A phenylalanine near the start of BenM, an HTH-type transcriptional regulator from Pseudomonadota, lies among four side chains of the nanobody that serves as the starting design. The structures and binding effects described here are model predictions, and experiments might show something different.

Target sequence: MQSNFLELVKVFVEIVDAGSLTRAAENLRMHRPAVTRALQQLEHSNGVRLLQRTTRQIYLTPEGKDFYHRSKP

Starting nanobody: QVQLQESGGGLVQAGGSLRLSCAASEHDSSISFLGWFRQAPGKEREFVAAILRGGSFTYYADSVKGRFTISRDNAKRTQYLQMSSLKPEDTAVYYCAAIELVYVSSPLGFIIYWGQGTQVTVSS

Predicted complex (target, then binder):
């Protein structure tokens, strides 16, 4: 019954709330590569980046901010 | 509670096109996504497509990608599913859905509000 889409949304929101892919993976009890794949699937579906990563930090892109804010009440 | 009403279903030949519509009874600010699911006889209801409410972000099931397009007319509180290159495998009852993200507990939950469904039959 659960959609793969809804799982991807859950993963994205957790990455934002936790502030890191590693922490999101821990909180969701997922392997880190699966978290990365989920994010990539969501991004590839619309040809956009939702997050920007440096070696030290994660930032929401403008598209990521829009997605995140519209996904919350 | 939002109420959803689908229309546009019917019988169509393989390779044909059909446009489904879904009208919402009212705005509901708690709704994050609008979408379509479908259920073929003897199978579980499966995801087809979704669109972010108020935005342009979309997501499609692999089985319909490139053939179906979800869109929205905000002024009319109506969403559409344009179906093209239809196959017999697309035969199902199609349900309009409104999806609420629920932050009451961790992990994130979902509530889905369903329409009554509209039959799409694709003949070979």
């Amino acid at each position: 019954m659960q959609s793969n889409f809804l799982e991807l949304v859950k993963v994205f929101v957790e990455i934002v709330d936790a502030g890191s892919l590693t922490r999101a993976a821990e909180n969701l009890r997922m392997h880190r590569p699966a978290v990365t794949r989920a994010l990539q699937q969501l991004e590839h579906s619309n040809g956009v980046r939702l997050l920007q990563r440096t070696t030290r930090q994660i930032y929401l892109t403008p598209e990521g901010k829009d997605f995140y804010h519209r996904s919350k009440p | 509670q939002v109420q959803l009403q689908e229309s546009g279903g019917g019988l169509v030949q393989a390779g044909g096109s059909l446009r489904l519509s879904c009208a919402a009874s009212e705005h509901d600010s708690s709704i994050s996504f609008l979408g379509w699911f479908r259920q073929a006889p003897g199978k579980e209801r499966e995801f087809v497509a979704a669109i972010l409410r108020g935005g342009s972000f979309t997501y499609y099931a692999d089985s319909v990608k490139g053939r179906f397009t979800i869109s929205r007319d905000n002024a009319k509180r109506t969403q559409y599913l344009q179906m093209s290159s239809l196959k017999p495998e697309d035969t199902a009852v199609y349900y309009c859905a409104a999806i609420e993200l629920v932050y009451v507990s961790s992990p994130l939950g979902f509530i889905i509000y369903w329409g009554q469904g509209t039959q799409v039959t694709v003949s070979s």

Residues are numbered sequentially along each chain, without an antibody numbering scheme. The phenylalanine is the target's F5, and around it sit the binder's F33 in CDR1, F47 in the framework, and A50 and Y59 in CDR2. CDR3 lies along the target's L6, K10 and V13. Each mutant is compared with the parent sequence, meaning the best design up to that point. Mutations always refer to the binder.

The first mutant is I99L+P107R, in CDR3, where I99 rests on the target's L6 and P107 grazes K10 and L28. The predicted effect is positive, and this becomes the parent sequence. L99 only brushes F5 and L6, while R107 finds no steady partner. Elsewhere, the binder's L101 and F110 gain packing on V13 and V9, though its G54 and Y103 lose contacts with R70 and K72. The loop may settle better, but the new side chains' own contacts do not explain the gain.

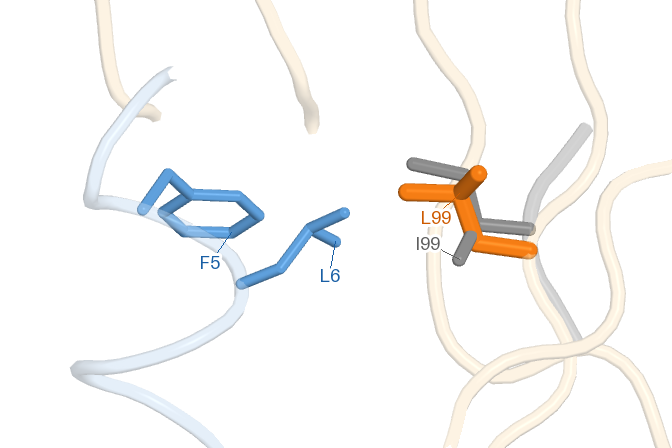
I99L beside the target's F5 and L6, with the old side chain gray, the new one orange and target residues blue. Dashes in these pictures mark polar contacts in a single prediction; a bond that most other predictions lack is treated as absent in the text.

G54R+L101I alters a CDR2 glycine that skims the target's R70 and a CDR3 leucine lying against V13 and P73. The pair is predicted to be severely damaging. R54 makes a backbone hydrogen bond to R70 but brings two positive charges together, and I101 trades both of the leucine's partners for S71. Either repulsion or lost hydrophobic packing could be responsible.

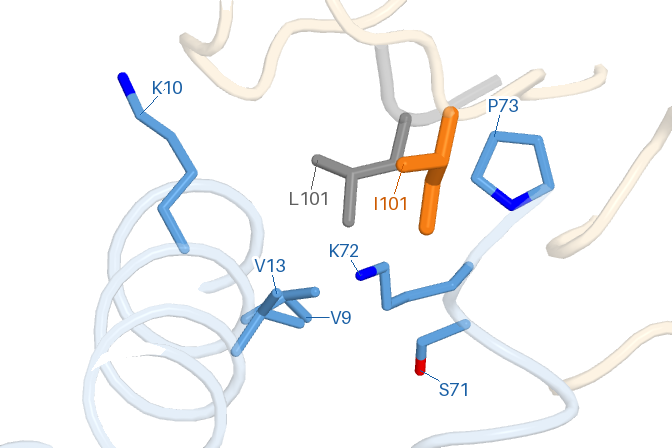
L101I with the target's V13, S71, P73 and their neighbors.

In CDR2, T58 uses its backbone to hydrogen-bond to the target's N46. T58S is predicted to be tolerated, with no clear gain, so threonine stays. Serine makes the same bond, which suggests that the missing methyl group contributes little.

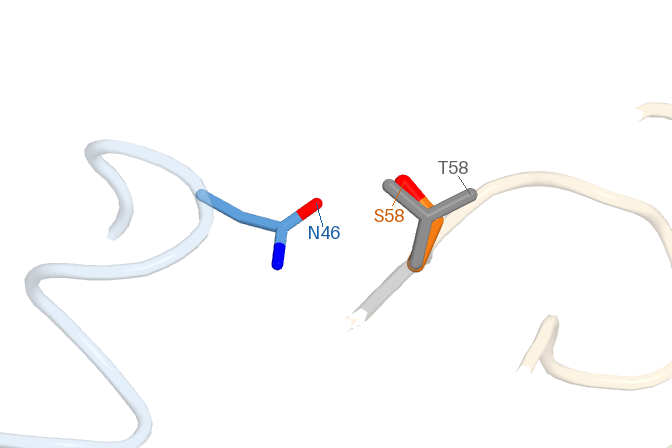
T58S next to the target's N46.

F33S+R53K replaces the CDR1 ring that covers the target's F5, V9 and F67, along with a CDR2 arginine that lies against R70 and hydrogen-bonds to its backbone. The predicted effect is strongly negative. The mutant cannot be placed reliably on the target, so its contacts are unknown. Stripping a large ring from a hydrophobic patch is a plausible cause, though lysine also offers fewer hydrogen-bond donors than arginine.

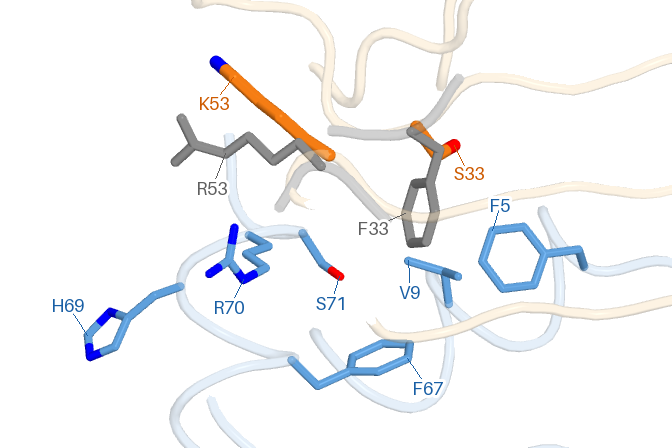
F33S+R53K with the target's F5, V9, F67 and R70 among the surrounding residues.

Y103R changes a CDR3 tyrosine that hydrogen-bonds to the target's D17 and leans on P73. It is predicted to be advantageous and enters the parent sequence. The arginine forms salt bridges with E14 and D17, while the binder's L108 gains contact with E14 and its W114 with M1. These two acidic residues lie a helical turn apart, and a positive charge probably suits them better than a neutral ring.

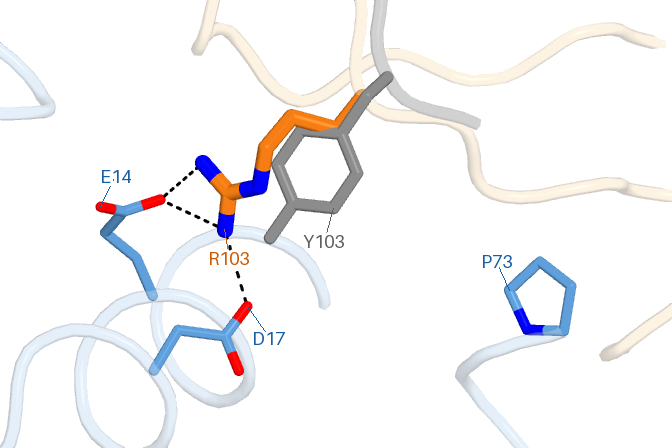
Y103R with the target's E14, D17 and P73.

L101I+F110Y involves two hydrophobic CDR3 residues, the leucine now resting on the target's V13 and the phenylalanine spanning L6, V9 and K10. Here the predicted effect is sharply negative. I101 moves to V9, S71 and P73, Y110 keeps only L6, and the binder's S32 shifts its hydrogen bond from S71 to R70. The added hydroxyl may fit this nonpolar surface poorly. However, both mutants containing I101 lose its V13 contact and fare badly, so isoleucine is also suspect.

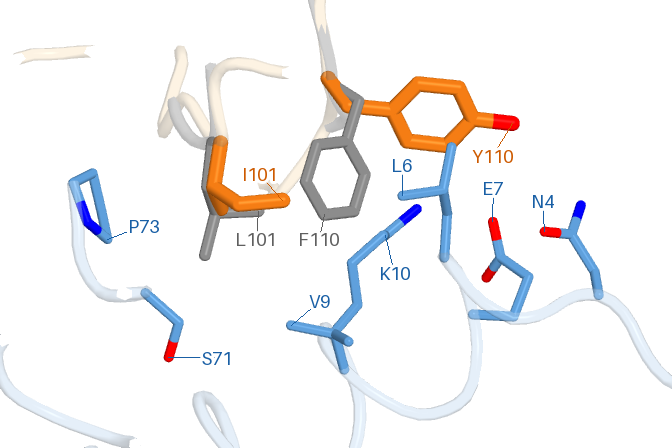
L101I+F110Y with target residues including L6, V9, K10, S71 and P73.

In CDR1, S32 nestles against the target's S71 and hydrogen-bonds to its backbone, while F33 covers F5, V9 and F67. Enlarging both through S32F+F33Y is predicted to be highly damaging. F32 cannot make the serine's bond and lies on R70 instead. Y33 keeps F5 and V9 and bonds to S71, but leaves F67. The new polar contact apparently fails to repay these losses, although the two mutations cannot be judged separately.

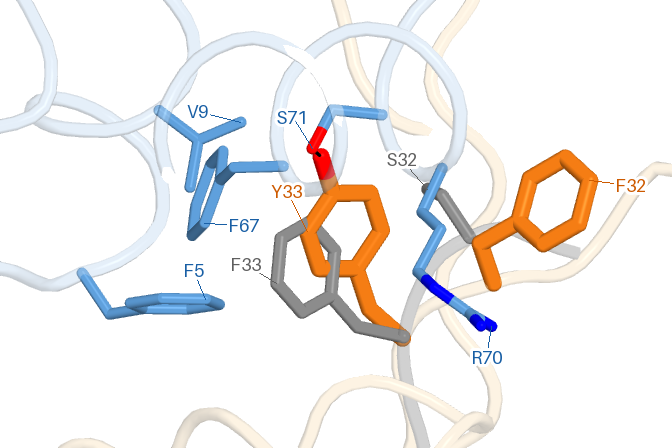
S32F+F33Y with the target's F5, V9, F67, R70 and S71.

L99Y puts an aromatic ring in place of the leucine that lightly touches the target's F5 and L6. The predicted effect is negative. Tyrosine does pack on L6, and the binder's R53 and L101 gain contacts with K72 and S71, but S32 loses its hydrogen bond to the S71 backbone. The bulkier residue may nudge the binder out of its former seating.

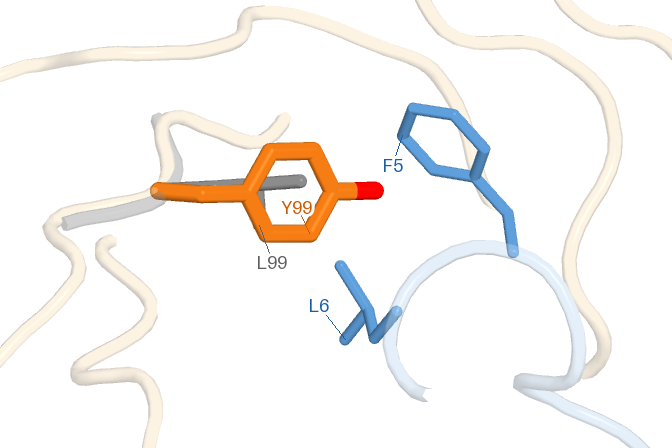
L99Y beside the target's F5 and L6.

T58N+Y59R changes adjacent CDR2 residues. T58 holds its backbone bond to the target's N46, and Y59 lies across F5, L8 and S45 while hydrogen-bonding to Q41. This combination is predicted to be very damaging. N58 preserves the backbone bond. R59 still meets F5 and S45 and bonds to N4, but gives up L8 and Q41, and the binder's F47 comes away from S3. Loss of the tyrosine's broad, flat surface is the likelier explanation.

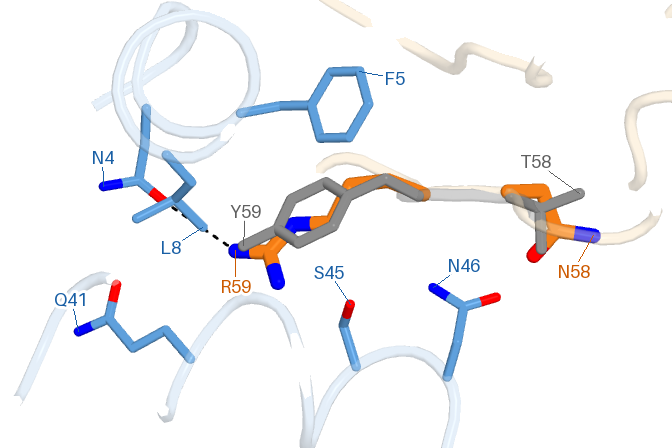
T58N+Y59R with the target's N4, F5, L8, Q41, S45 and N46.

Back in CDR3, L108 lies on the target's K10, V13 and E14, and G109 scarcely reaches K10. For L108W+G109E the predicted effect is positive, and both mutations are carried forward. W108 packs against K10, V13 and K72 and hydrogen-bonds to D17, which the binder's R103 releases. E109 forms a salt bridge with K10, and the binder's F33 and R53 gain contacts with S71 and K72. Tryptophan's large ring with its NH donor and glutamate's complementary charge could both help.

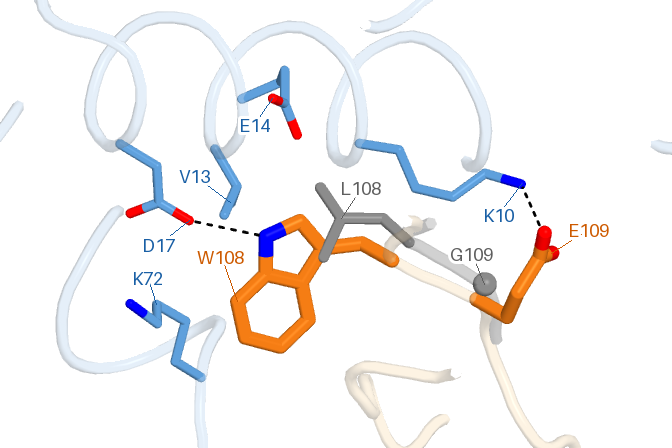
L108W+G109E with the target's K10, V13, E14, D17 and K72.

R103K swaps one basic residue for another at a position now salt-bridged only to the target's E14. The mutation is predicted to be tolerated, and the parent sequence keeps its arginine. Lysine loses the bridge and merely brushes D17. With W108 present, a positive charge near the acidic pair may be enough, without any particular pairing.

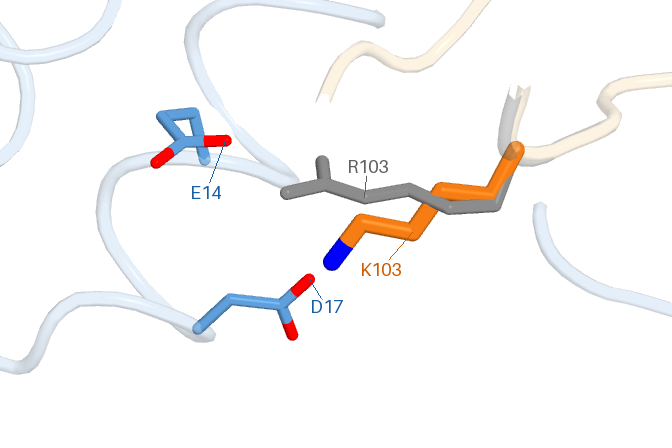
R103K near the target's E14 and D17.

F57Y adds a hydroxyl to the CDR2 ring that sits against the target's L42, N46 and F67. Its predicted effect is neutral, and it is not adopted. Tyrosine retains all three contacts and adds hydrogen bonds to S45 and the L42 backbone. Such bonds may do little more than replace those the same groups make with water.

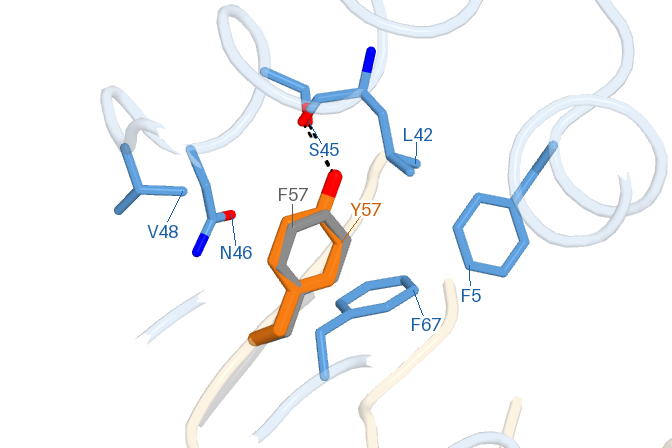
F57Y with target residues including L42, S45, N46 and F67.

S32T+E109Y alters the serine bonded to the target's S71 backbone and the glutamate paired with K10. The mutant is predicted to be severely damaging. T32 keeps the bond and spreads over R70 through P73, but the binder's R53 loses its hold on H69 and R70. Y109 hardly reaches K10. Crowding by the threonine methyl and removal of the salt bridge are both possible causes, and R103 regaining D17 does not offset them.

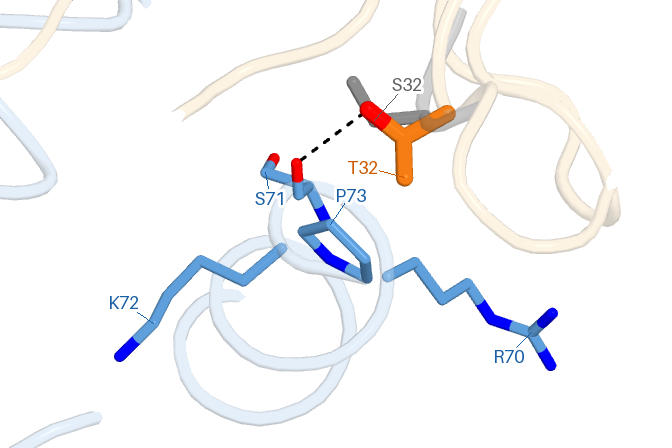
S32T with the target's R70, S71, K72 and P73.

By now R53 packs on the target's R70 and hydrogen-bonds to the backbone of H69, R70 and K72, while W108 spans K10, V13 and K72 and bonds to D17. R53W+W108H changes both, and the predicted effect is negative. W53 makes only glancing contact with R70, and the binder's S56 loses a bond to D66. H108 retains all of tryptophan's partners except K72. The larger loss seems to be the arginine, whose several donors suit the free carbonyls at a helix end.

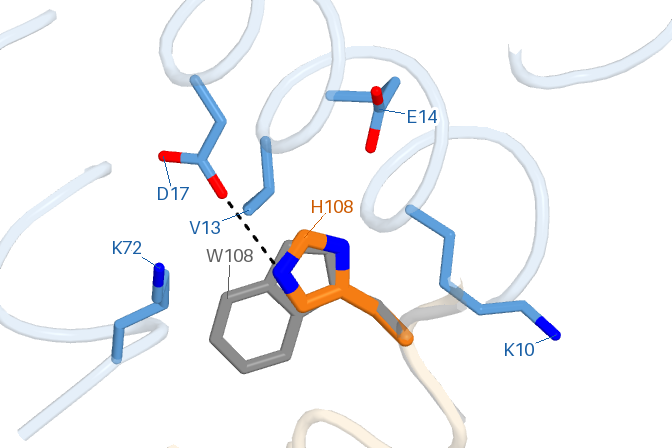
W108H with the target's K10, V13, E14, D17 and K72.

F110M exchanges the ring lying across the target's L6, V9 and K10 for a flexible hydrophobic chain. This single mutation is predicted to be damaging. Methionine reaches L6 and V9 but not K10, suggesting that the breadth of the ring matters as well as its nonpolar character.

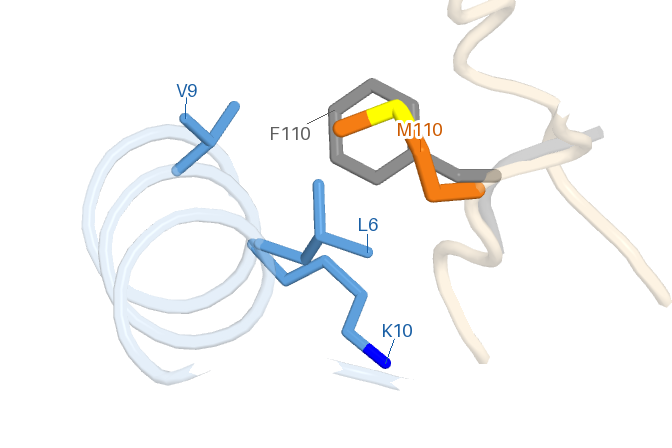
F110M with the target's L6, V9 and K10.

W108Y+F110V shrinks both aromatic residues that flank the target's K10, the first also touching V13, D17 and K72, the second L6 and V9. The predicted effect is strongly negative. Y108 keeps all of tryptophan's partners and adds a hydrogen bond to K72, whereas V110 reaches only L6. The binder's R53 also loses its bonds to H69 and K72. Given the methionine result, the small valine is the likelier cause.

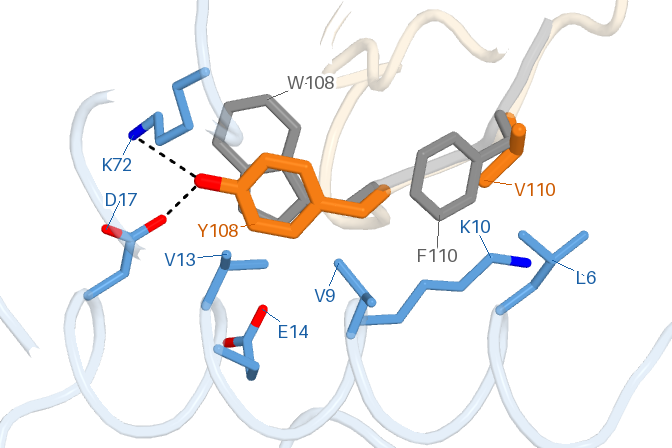
W108Y+F110V with target residues including L6, V9, K10, V13, D17 and K72.

The best design overall carries I99L+Y103R+P107R+L108W+G109E, all in CDR3. It is predicted to be highly advantageous relative to the start, and its interface is modelled with confidence, even though its R107 sits near the like-charged R29 of the target.

Final nanobody: QVQLQESGGGLVQAGGSLRLSCAASEHDSSISFLGWFRQAPGKEREFVAAILRGGSFTYYADSVKGRFTISRDNAKRTQYLQMSSLKPEDTAVYYCAALELVRVSSRWEFIIYWGQGTQVTVSS

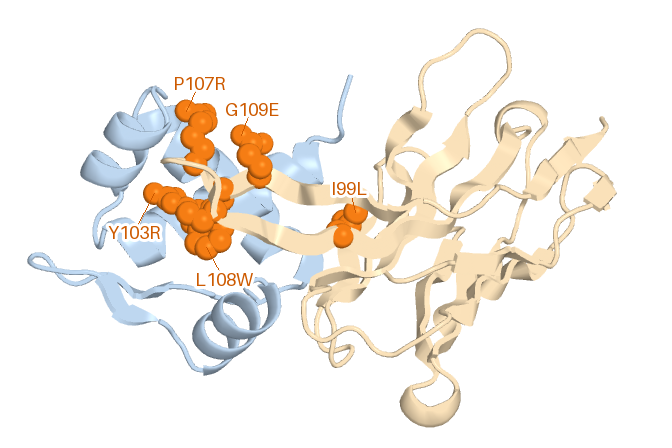
The whole final complex, with the target pale blue, the binder pale orange and side chains that differ from the start as orange spheres.

For this target, the predictions favor an aromatic core. The binder's F33, F47, F57 and Y59 cover the surface around the target's F5 and F67, and position 57 accepts either phenylalanine or tyrosine. F110 spans the target's L6, V9 and K10, and has the most direct support, since replacing it alone is unfavorable. Leucine at 101 covers V13, while leucine is preferred to tyrosine at 99.

Around that core, the predictions favor complementary polar groups: a basic residue at 103 near the target's E14 and D17, and tryptophan at 108 together with glutamate at 109 to engage D17 and K10. A small serine at 32 and arginine at 53 hold the backbone from H69 to K72, while position 58 binds through its own backbone and takes threonine or serine.

The changes to avoid are a smaller residue at 110 and a bulky ring at 99. On the less certain evidence of paired mutations, the predictions also disfavor enlarging residue 32, placing arginine at 54 beside the target's R70, using isoleucine at 101, adding hydroxyls to F33 or F110, and giving up F33, R53, Y59 or E109.